# Design review: a minibinder against a Kocuria DUF2383 domain-containing protein

Target sequence: MSEQVETGGTAGARLQGDKLEAYMLGHYMGALSGVRLFDEAARTWAGTAYEDRFARFVREIQDDIGHLETMLDRLGATRRRIAKGLGTATGIASRLNPLSRIRERAGIAAHGELEMLQSLVVAKRSMWVTLLELAPSDPRLDAEELRALEAGAADQYDRLRAVAGETARDRFLTRG

Starting binder sequence: NPDERLIDILKGLILFGEVLLQMVLDSGSRSADAEFLIDAYRRVIRDGRAYLALVKEAQRRANA

In silico complex, binder last:
Amino acid sequence: MSEQVETGGTAGARLQGDKLEAYMLGHYMGALSGVRLFDEAARTWAGTAYEDRFARFVREIQDDIGHLETMLDRLGATRRRIAKGLGTATGIASRLNPLSRIRERAGIAAHGELEMLQSLVVAKRSMWVTLLELAPSDPRLDAEELRALEAGAADQYDRLRAVAGETARDRFLTRG
Amino acid sequence: NPDERLIDILKGLILFGEVLLQMVLDSGSRSADAEFLIDAYRRVIRDGRAYLALVKEAQRRANA
């Protein structure tokens, strides 16, 4: 009769760490694409009353990615080579941007953009909550940092909802 | 071209939503927290596909 509890505990810790790293890496790679969508939105709303709001969203999303990078480094993750390669490719900006902002700003595509951004923030917040639940069991996860990140995501969601609501009213009022 | 760049971004986001959804489904968890994650990733996939369809239609009309 084997004592699988002790072996399972050590193997379970290693397996849980692999699953945690894969989960966070998936979100990290999603976040690299997500910041590009926020960049597209910043271009969509450039020159409008919402320009500064989207500039702030971009900065906050970049800061959130930095926090996630630091967490992945503390986990000993191999994300550096793979994700940096993908990040570099996706970070090749944005030279051919101006024409789409005119087409996208006025209609249902702009609303779809805002809904997609909200969904991404909800997914990011869900990751922070998951990591918070694991923090008591994993000293590499800083609960105070994660609480701040989760609160920041909740605030980002509320501000995105405000933009969506305000711009929807603008569309209805300007139809006249 | 901006529409192709946006299409690439959205395809990537849909894919990552699908990957993350599958990770939660593969965990076998039935908890309220797992259901919350499943809903969040399903929203990303649904909204991403809807927006991608709008972008592709706009590209088709611009190229016709």

The site is a helical surface of the target, and the 64-residue binder lays two helices across it. Helix 1 follows the target from A22 to R43, passing Y23, H27, L37 and E40. Helix 2 covers the stretch from target I108 to E133, including M116, S119 and L120.

Each mutant is ranked against the current lead, initially the starting binder, and substitutions always refer to binder positions. All structures and effects described here are computed, and none has been confirmed by experiment.

## 1. Mutant V44→N

With V44→N in helix 2, computed binding goes down sharply. Binder V44 rests against target S119 and L120, whereas the mutant cannot be placed reliably on the target. Asparagine is close to valine in size, so the likely problem is a polar amide in a spot that suits hydrocarbon.

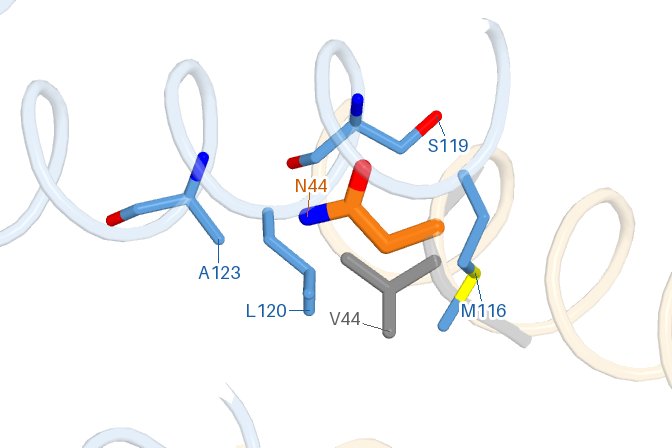
V44→N is overlaid on the earlier pose, with the old side chain gray, the new one orange, and target M116, S119, L120 and A123 blue. In every panel, a dashed line is a polar contact in that particular model; the text follows the consensus of the predictions, so the two can differ.

## 2. Mutant L20→S/G48→W

The pair L20→S/G48→W, one in each helix, is predicted to bind far worse. Binder L20 covers target Y23, G26 and H27, while binder G48 only grazes target M116. No dependable pose emerges for the mutant. Serine may give up useful packing and tryptophan may crowd the interface, but their effects cannot be separated.

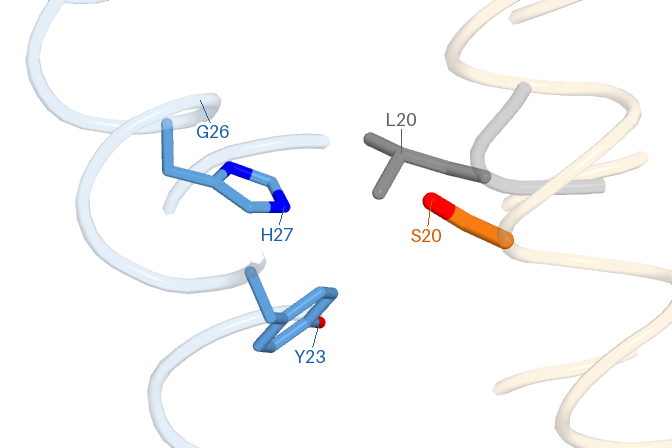
L20→S is shown beside target Y23, G26 and H27.

## 3. Mutant M23→E

For M23→E in helix 1, predicted affinity falls steeply. Methionine lies against target A22 and Y23, but glutamate finds no lasting partner. Binder L20 also loses target Y23, and binder Y41 loses target A123, suggesting that a charge on this nonpolar patch loosens the surrounding packing.

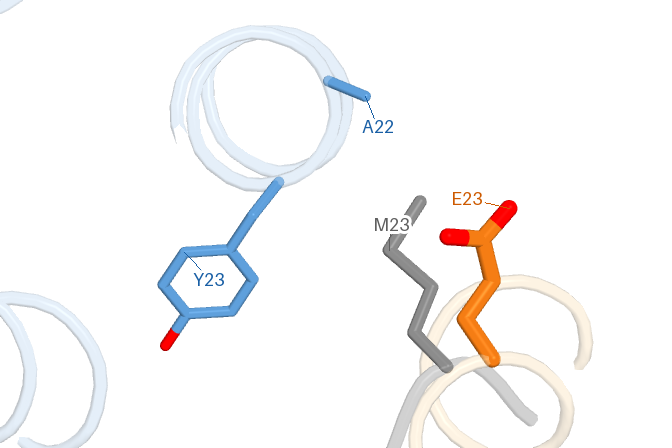
M23→E appears with target A22 and Y23.

## 4. Mutant I9→Y

The helix 1 mutant I9→Y is expected to be a much weaker binder. Isoleucine sits against target R36 and L37, and with tyrosine the binder's placement becomes uncertain. A long, rigid ring may not fit where the compact branched chain does.

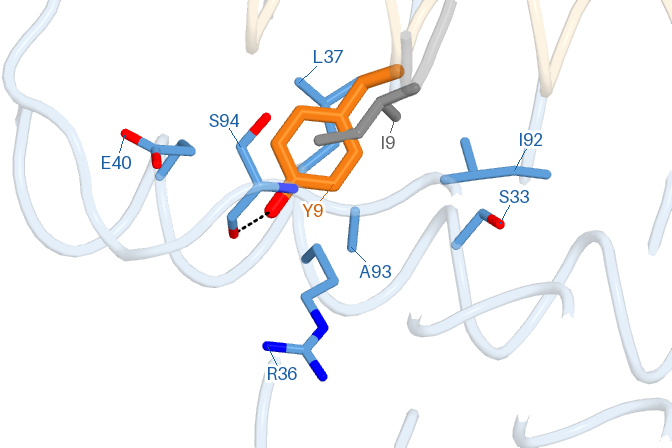
I9→Y is drawn among target residues including S33, R36, L37 and E40.

## 5. Mutant D3→Y

With D3→Y, near the start of helix 1, predicted affinity rises. Aspartate has no persistent target contact, and tyrosine only brushes target R103, while binder Y51 loses its packing against target A109. These contacts do not readily explain the gain. The mutant becomes the current lead.

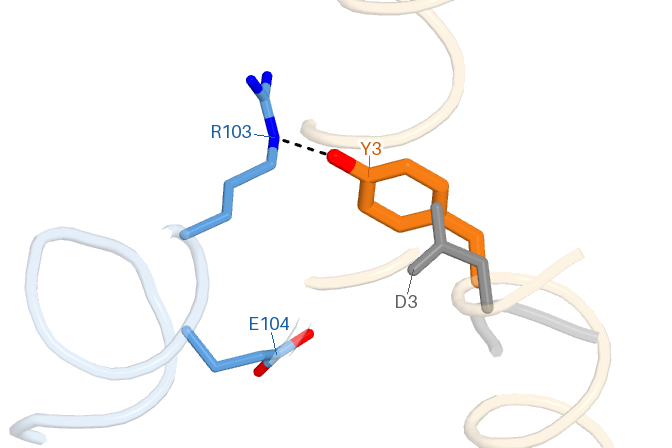
D3→Y is shown near target R103 and E104.

## 6. Mutant L13→M

After L13→M in helix 1, computed binding goes down a long way. Leucine bridges the two sides of the site, touching target S33, L37, M116 and L120. Methionine gains target G30 and G34 but leaves target L37, and binder D47 stops packing against target S119. Leucine's branched shape probably matters, since hydrophobicity alone is not enough.

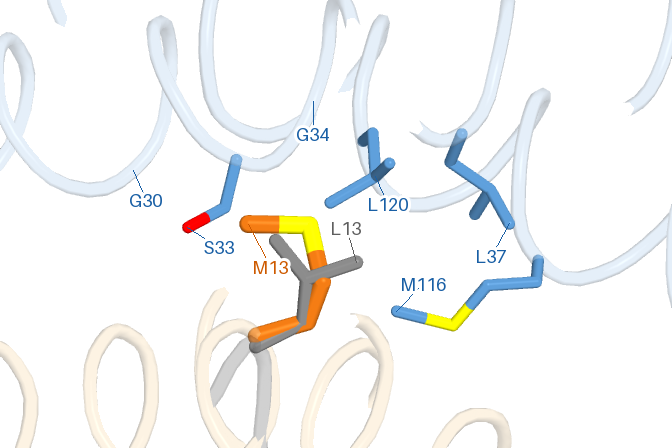
L13→M is surrounded by target G30, S33, G34, L37, M116 and L120.

## 7. Mutant L13→G

At the same position, L13→G is predicted to bind much worse. Glycine removes the side chain that spans target L37, M116 and L120, and no reliable complex is obtained. It plausibly leaves a central cavity, and its flexibility may also destabilize the helix.

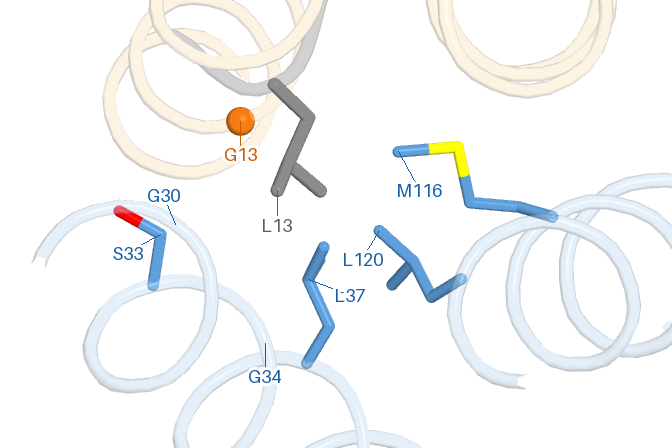
L13→G is seen with target G30, S33, G34, L37, M116 and L120.

## 8. Mutant D47→L

With D47→L in helix 2, predicted affinity falls. Aspartate lies near the like-charged target E115, but it also touches target M116 and hydrogen-bonds to target S119. Leucine contacts only E115, and binder R43 loses its own hydrogen bond to S119. The polar network appears to be worth more than relief from the repulsion.

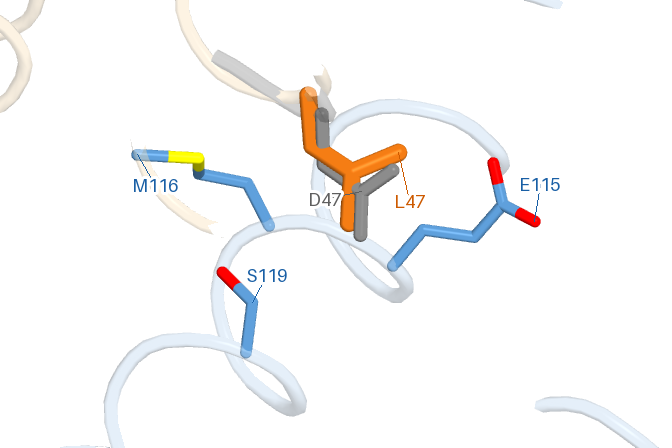
D47→L is shown against target E115, M116 and S119.

## 9. Mutant R43→Y/V44→L

Combining R43→Y/V44→L in helix 2 is expected to give a far weaker binder. Binder R43 hydrogen-bonds to target S119, which tyrosine scarcely reaches. Leucine keeps valine's contacts with target S119 and L120 and adds M116, while binder L54 gains target A109. The lost hydrogen bond may outweigh this extra packing, though either substitution could be responsible.

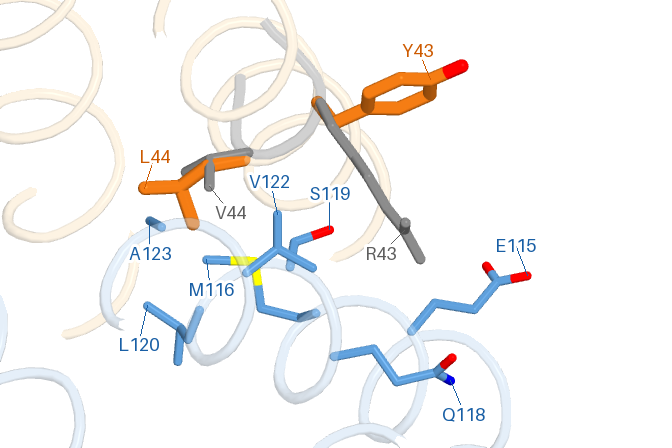
R43→Y/V44→L appears with target residues including M116, S119, L120 and V122.

## 10. Mutant R5→S

Computed binding for R5→S, in helix 1, goes down. Arginine forms a salt bridge with target E40, despite the positive target R43 nearby, whereas serine touches target R95 instead. Binder R43 also loses its hold on target S119, although binder Y51 regains target A109. The missing salt bridge is a likely contributor.

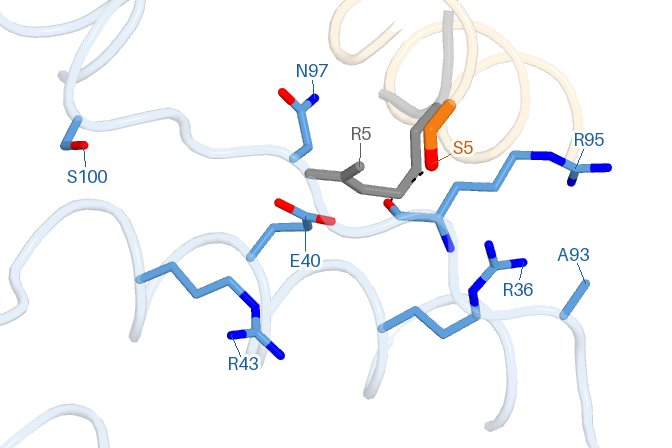
R5→S is drawn with nearby target residues including E40, R43 and R95.

## 11. Mutant R43→M

The helix 2 substitution R43→M makes predicted affinity fall sharply. Methionine still touches target S119 but does not reproduce arginine's hydrogen bond to it. Since a long side chain and its packing remain, the charged, hydrogen-bonding tip looks like the important feature.

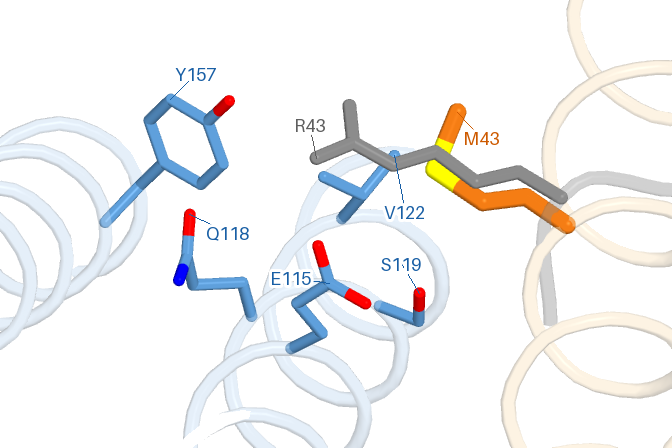
Binder R43→M is shown with target E115, Q118, S119, V122 and Y157.

## 12. Mutant V44→F/Y51→Q

With V44→F/Y51→Q, both in helix 2, the design is predicted to bind far worse. In the current lead, V44 meets target S119 and L120, and Y51 lies across target I108, G112 and E113. The mutant has no trustworthy pose. Phenylalanine may be too bulky and glutamine may lack the flat surface needed, but neither is tested alone.

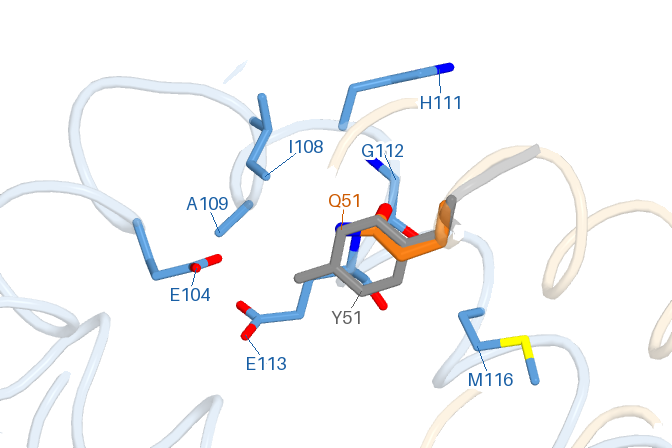
Y51→Q is overlaid on the earlier pose near target I108, A109, G112 and E113.

## 13. Mutant L20→M/D33→K

With L20→M/D33→K, computed binding goes up. In helix 1, methionine keeps leucine's contacts with target Y23 and G26 but not H27. In helix 2, lysine replaces a like-charge approach to target E133 with a salt bridge. The charge reversal is an appealing explanation, although the gain can only be assigned to the pair. Both substitutions join Y3 in the current lead.

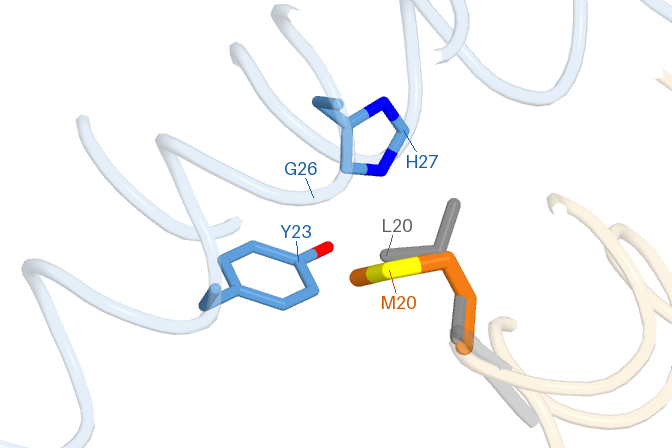
L20→M is seen beside target Y23, G26 and H27.

## 14. Mutant I9→E

The mutant I9→E, in helix 1, is expected to be a much weaker binder. Glutamate stays against target R36 but loses target L37, and neighbouring binder D8 loses its salt bridge to R36. An acid might seem suited to a nearby arginine, yet here it appears to sacrifice nonpolar packing and disturb an existing charge pair.

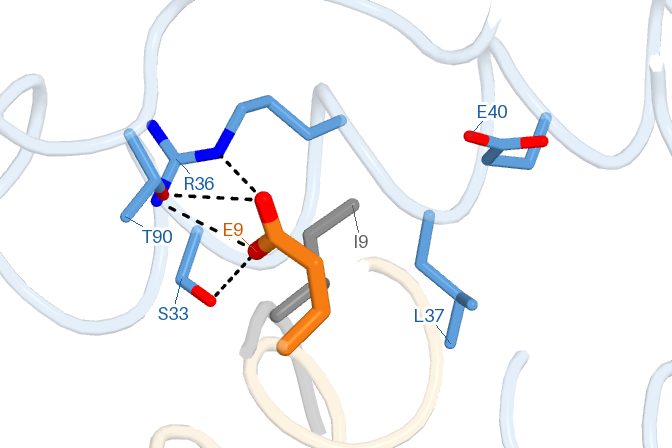
I9→E is shown with target S33, R36, L37, E40 and T90.

## 15. Mutant L6→F

For L6→F in helix 1, predicted affinity falls by a wide margin. Leucine touches target E40, and phenylalanine additionally reaches target L37 and L99, while binder Y51 gains target M116. The added contacts do not explain the loss, though a large nonpolar ring may be a poor neighbour for the target's acid.

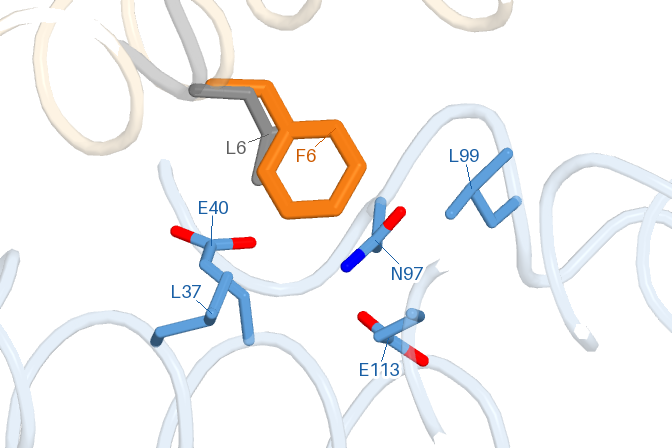
L6→F appears among target L37, E40, N97, L99 and E113.

## 16. Mutant I9→W/L37→V

After I9→W/L37→V, computed binding goes down steeply. In helix 1, tryptophan keeps target R36 but trades target L37 for I92. In helix 2, valine preserves the contact with target S126. New packing appears elsewhere, but the salt bridges from binder R5 to target E40 and binder D8 to target R36 disappear. Bulk at position 9 would fit the I9→Y result, though the valine may contribute.

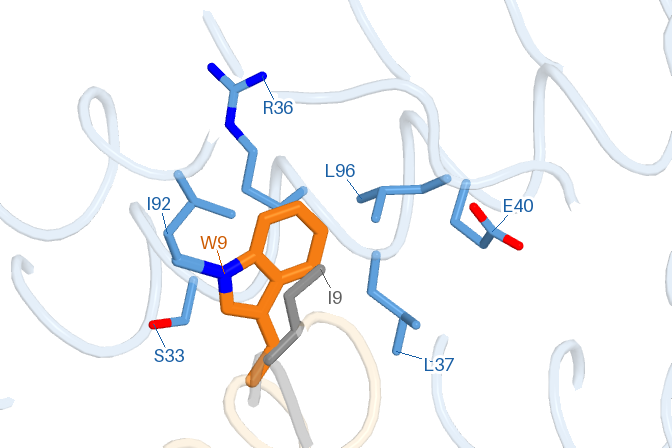
I9→W is drawn with target residues including R36, L37, E40 and I92.

## 17. Mutant L6→R

The helix 1 mutant L6→R is predicted to bind better. Where leucine simply touches target E40, arginine forms salt bridges with target E40 and E113 and hydrogen-bonds to target T44 and the E40 backbone. Binder Y51 gains a hydrogen bond to E113, and binder L10 shifts from target L37 to M116. This acidic patch seems to suit a long cation better than leucine or phenylalanine. R6 is carried into the current lead.

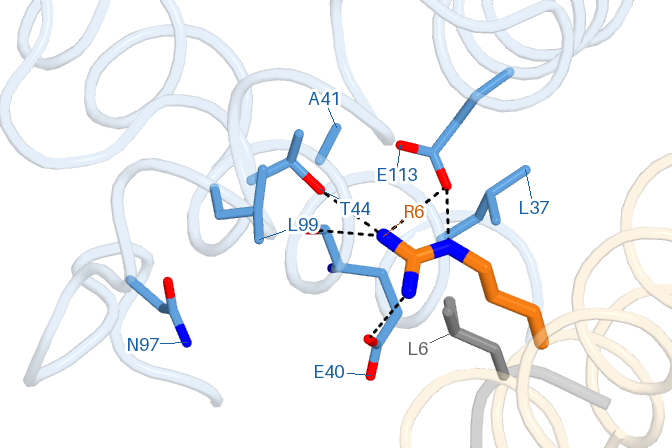
L6→R is shown among target residues including E40, T44 and E113.

## 18. Mutant R5→L/K33→R

With R5→L/K33→R, predicted affinity falls greatly. In helix 1, leucine still touches target E40 but cannot form the salt bridge, and binder D8 loses its pairing with target R36. In helix 2, arginine keeps the bridge to target E133 and adds contacts with target V129 and T130. Together with R5→S, this casts suspicion on position 5, without clearing K33→R.

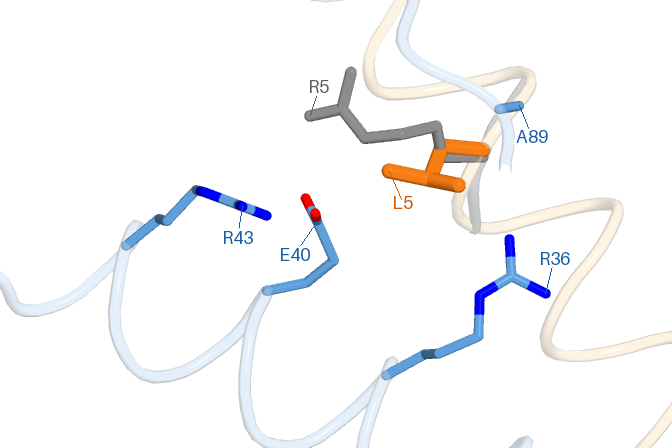
R5→L is seen with target R36, E40, R43 and A89.

## 19. Mutant R43→F

The substitution R43→F in helix 2 is expected to make a far weaker binder. Phenylalanine only skims target S119 and cannot replace arginine's hydrogen bond, and a new contact between binder L54 and target A109 does not compensate. As with methionine and tyrosine here, the drop accompanies loss of that bond, suggesting that it matters.

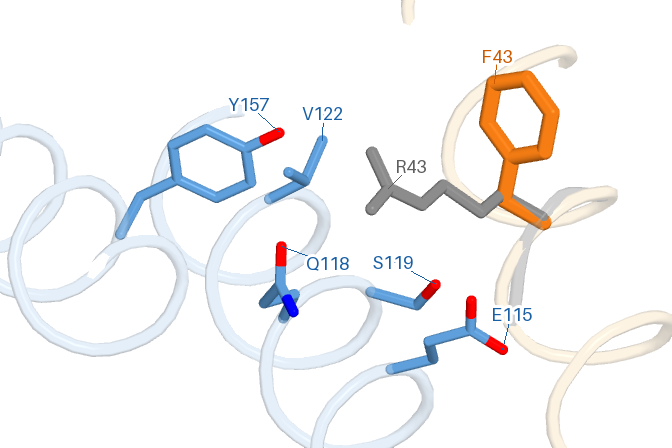
Binder R43→F appears beside target E115, Q118, S119, V122 and Y157.

## The top-ranked design and what the target favors

The best design of the series is mutant 17, which carries D3→Y/L6→R/L20→M/D33→K. It is predicted to bind far better than the starting binder, and its interface is modelled with confidence.

Final sequence: NPYERRIDILKGLILFGEVMLQMVLDSGSRSAKAEFLIDAYRRVIRDGRAYLALVKEAQRRANA

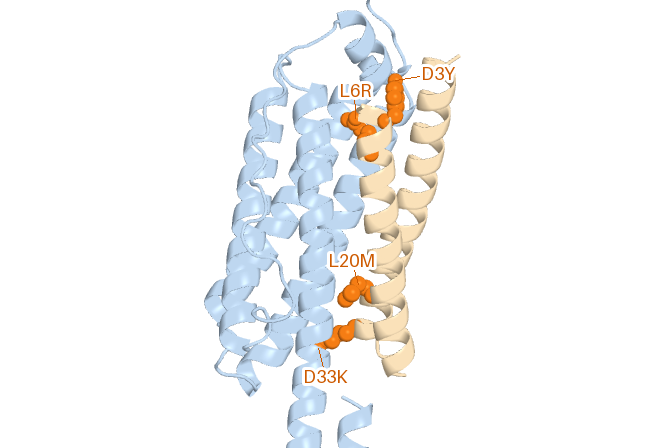
The whole final complex shows the target in pale blue and the binder in pale orange, with side chains that differ from the start as orange spheres.

At the centre of the interface, the predictions favor closely fitting aliphatic side chains: binder I9 against target R36 and L37, binder L13 between target L37, M116 and L120, and binder V44 against target S119 and L120. Binder M20 and M23 supply nonpolar cover around target Y23. Binder F16, F36, Y41 and L54 also make contact but are never varied, and Y51 changes only in a pair, so their preferences remain open.

Around that centre, the predictions favor complementary charges and hydrogen bonds. These include arginines at binder positions 5 and 6 facing target E40, with R6 also reaching target E113, and binder R43 and D47 both bonding to target S119. Binder K33 suits target E133, although its benefit is seen only alongside M20. Tyrosine is preferred to aspartate at binder position 3, for unclear reasons.

On the same computed evidence, avoid acids at binder positions 9 and 23, a polar amide at 44, methionine or glycine at 13, and aromatic rings at 6, 9 and 43. Be wary of trading a hydrogen bond or salt bridge for extra nonpolar contact, since the predictions repeatedly rank that exchange lower.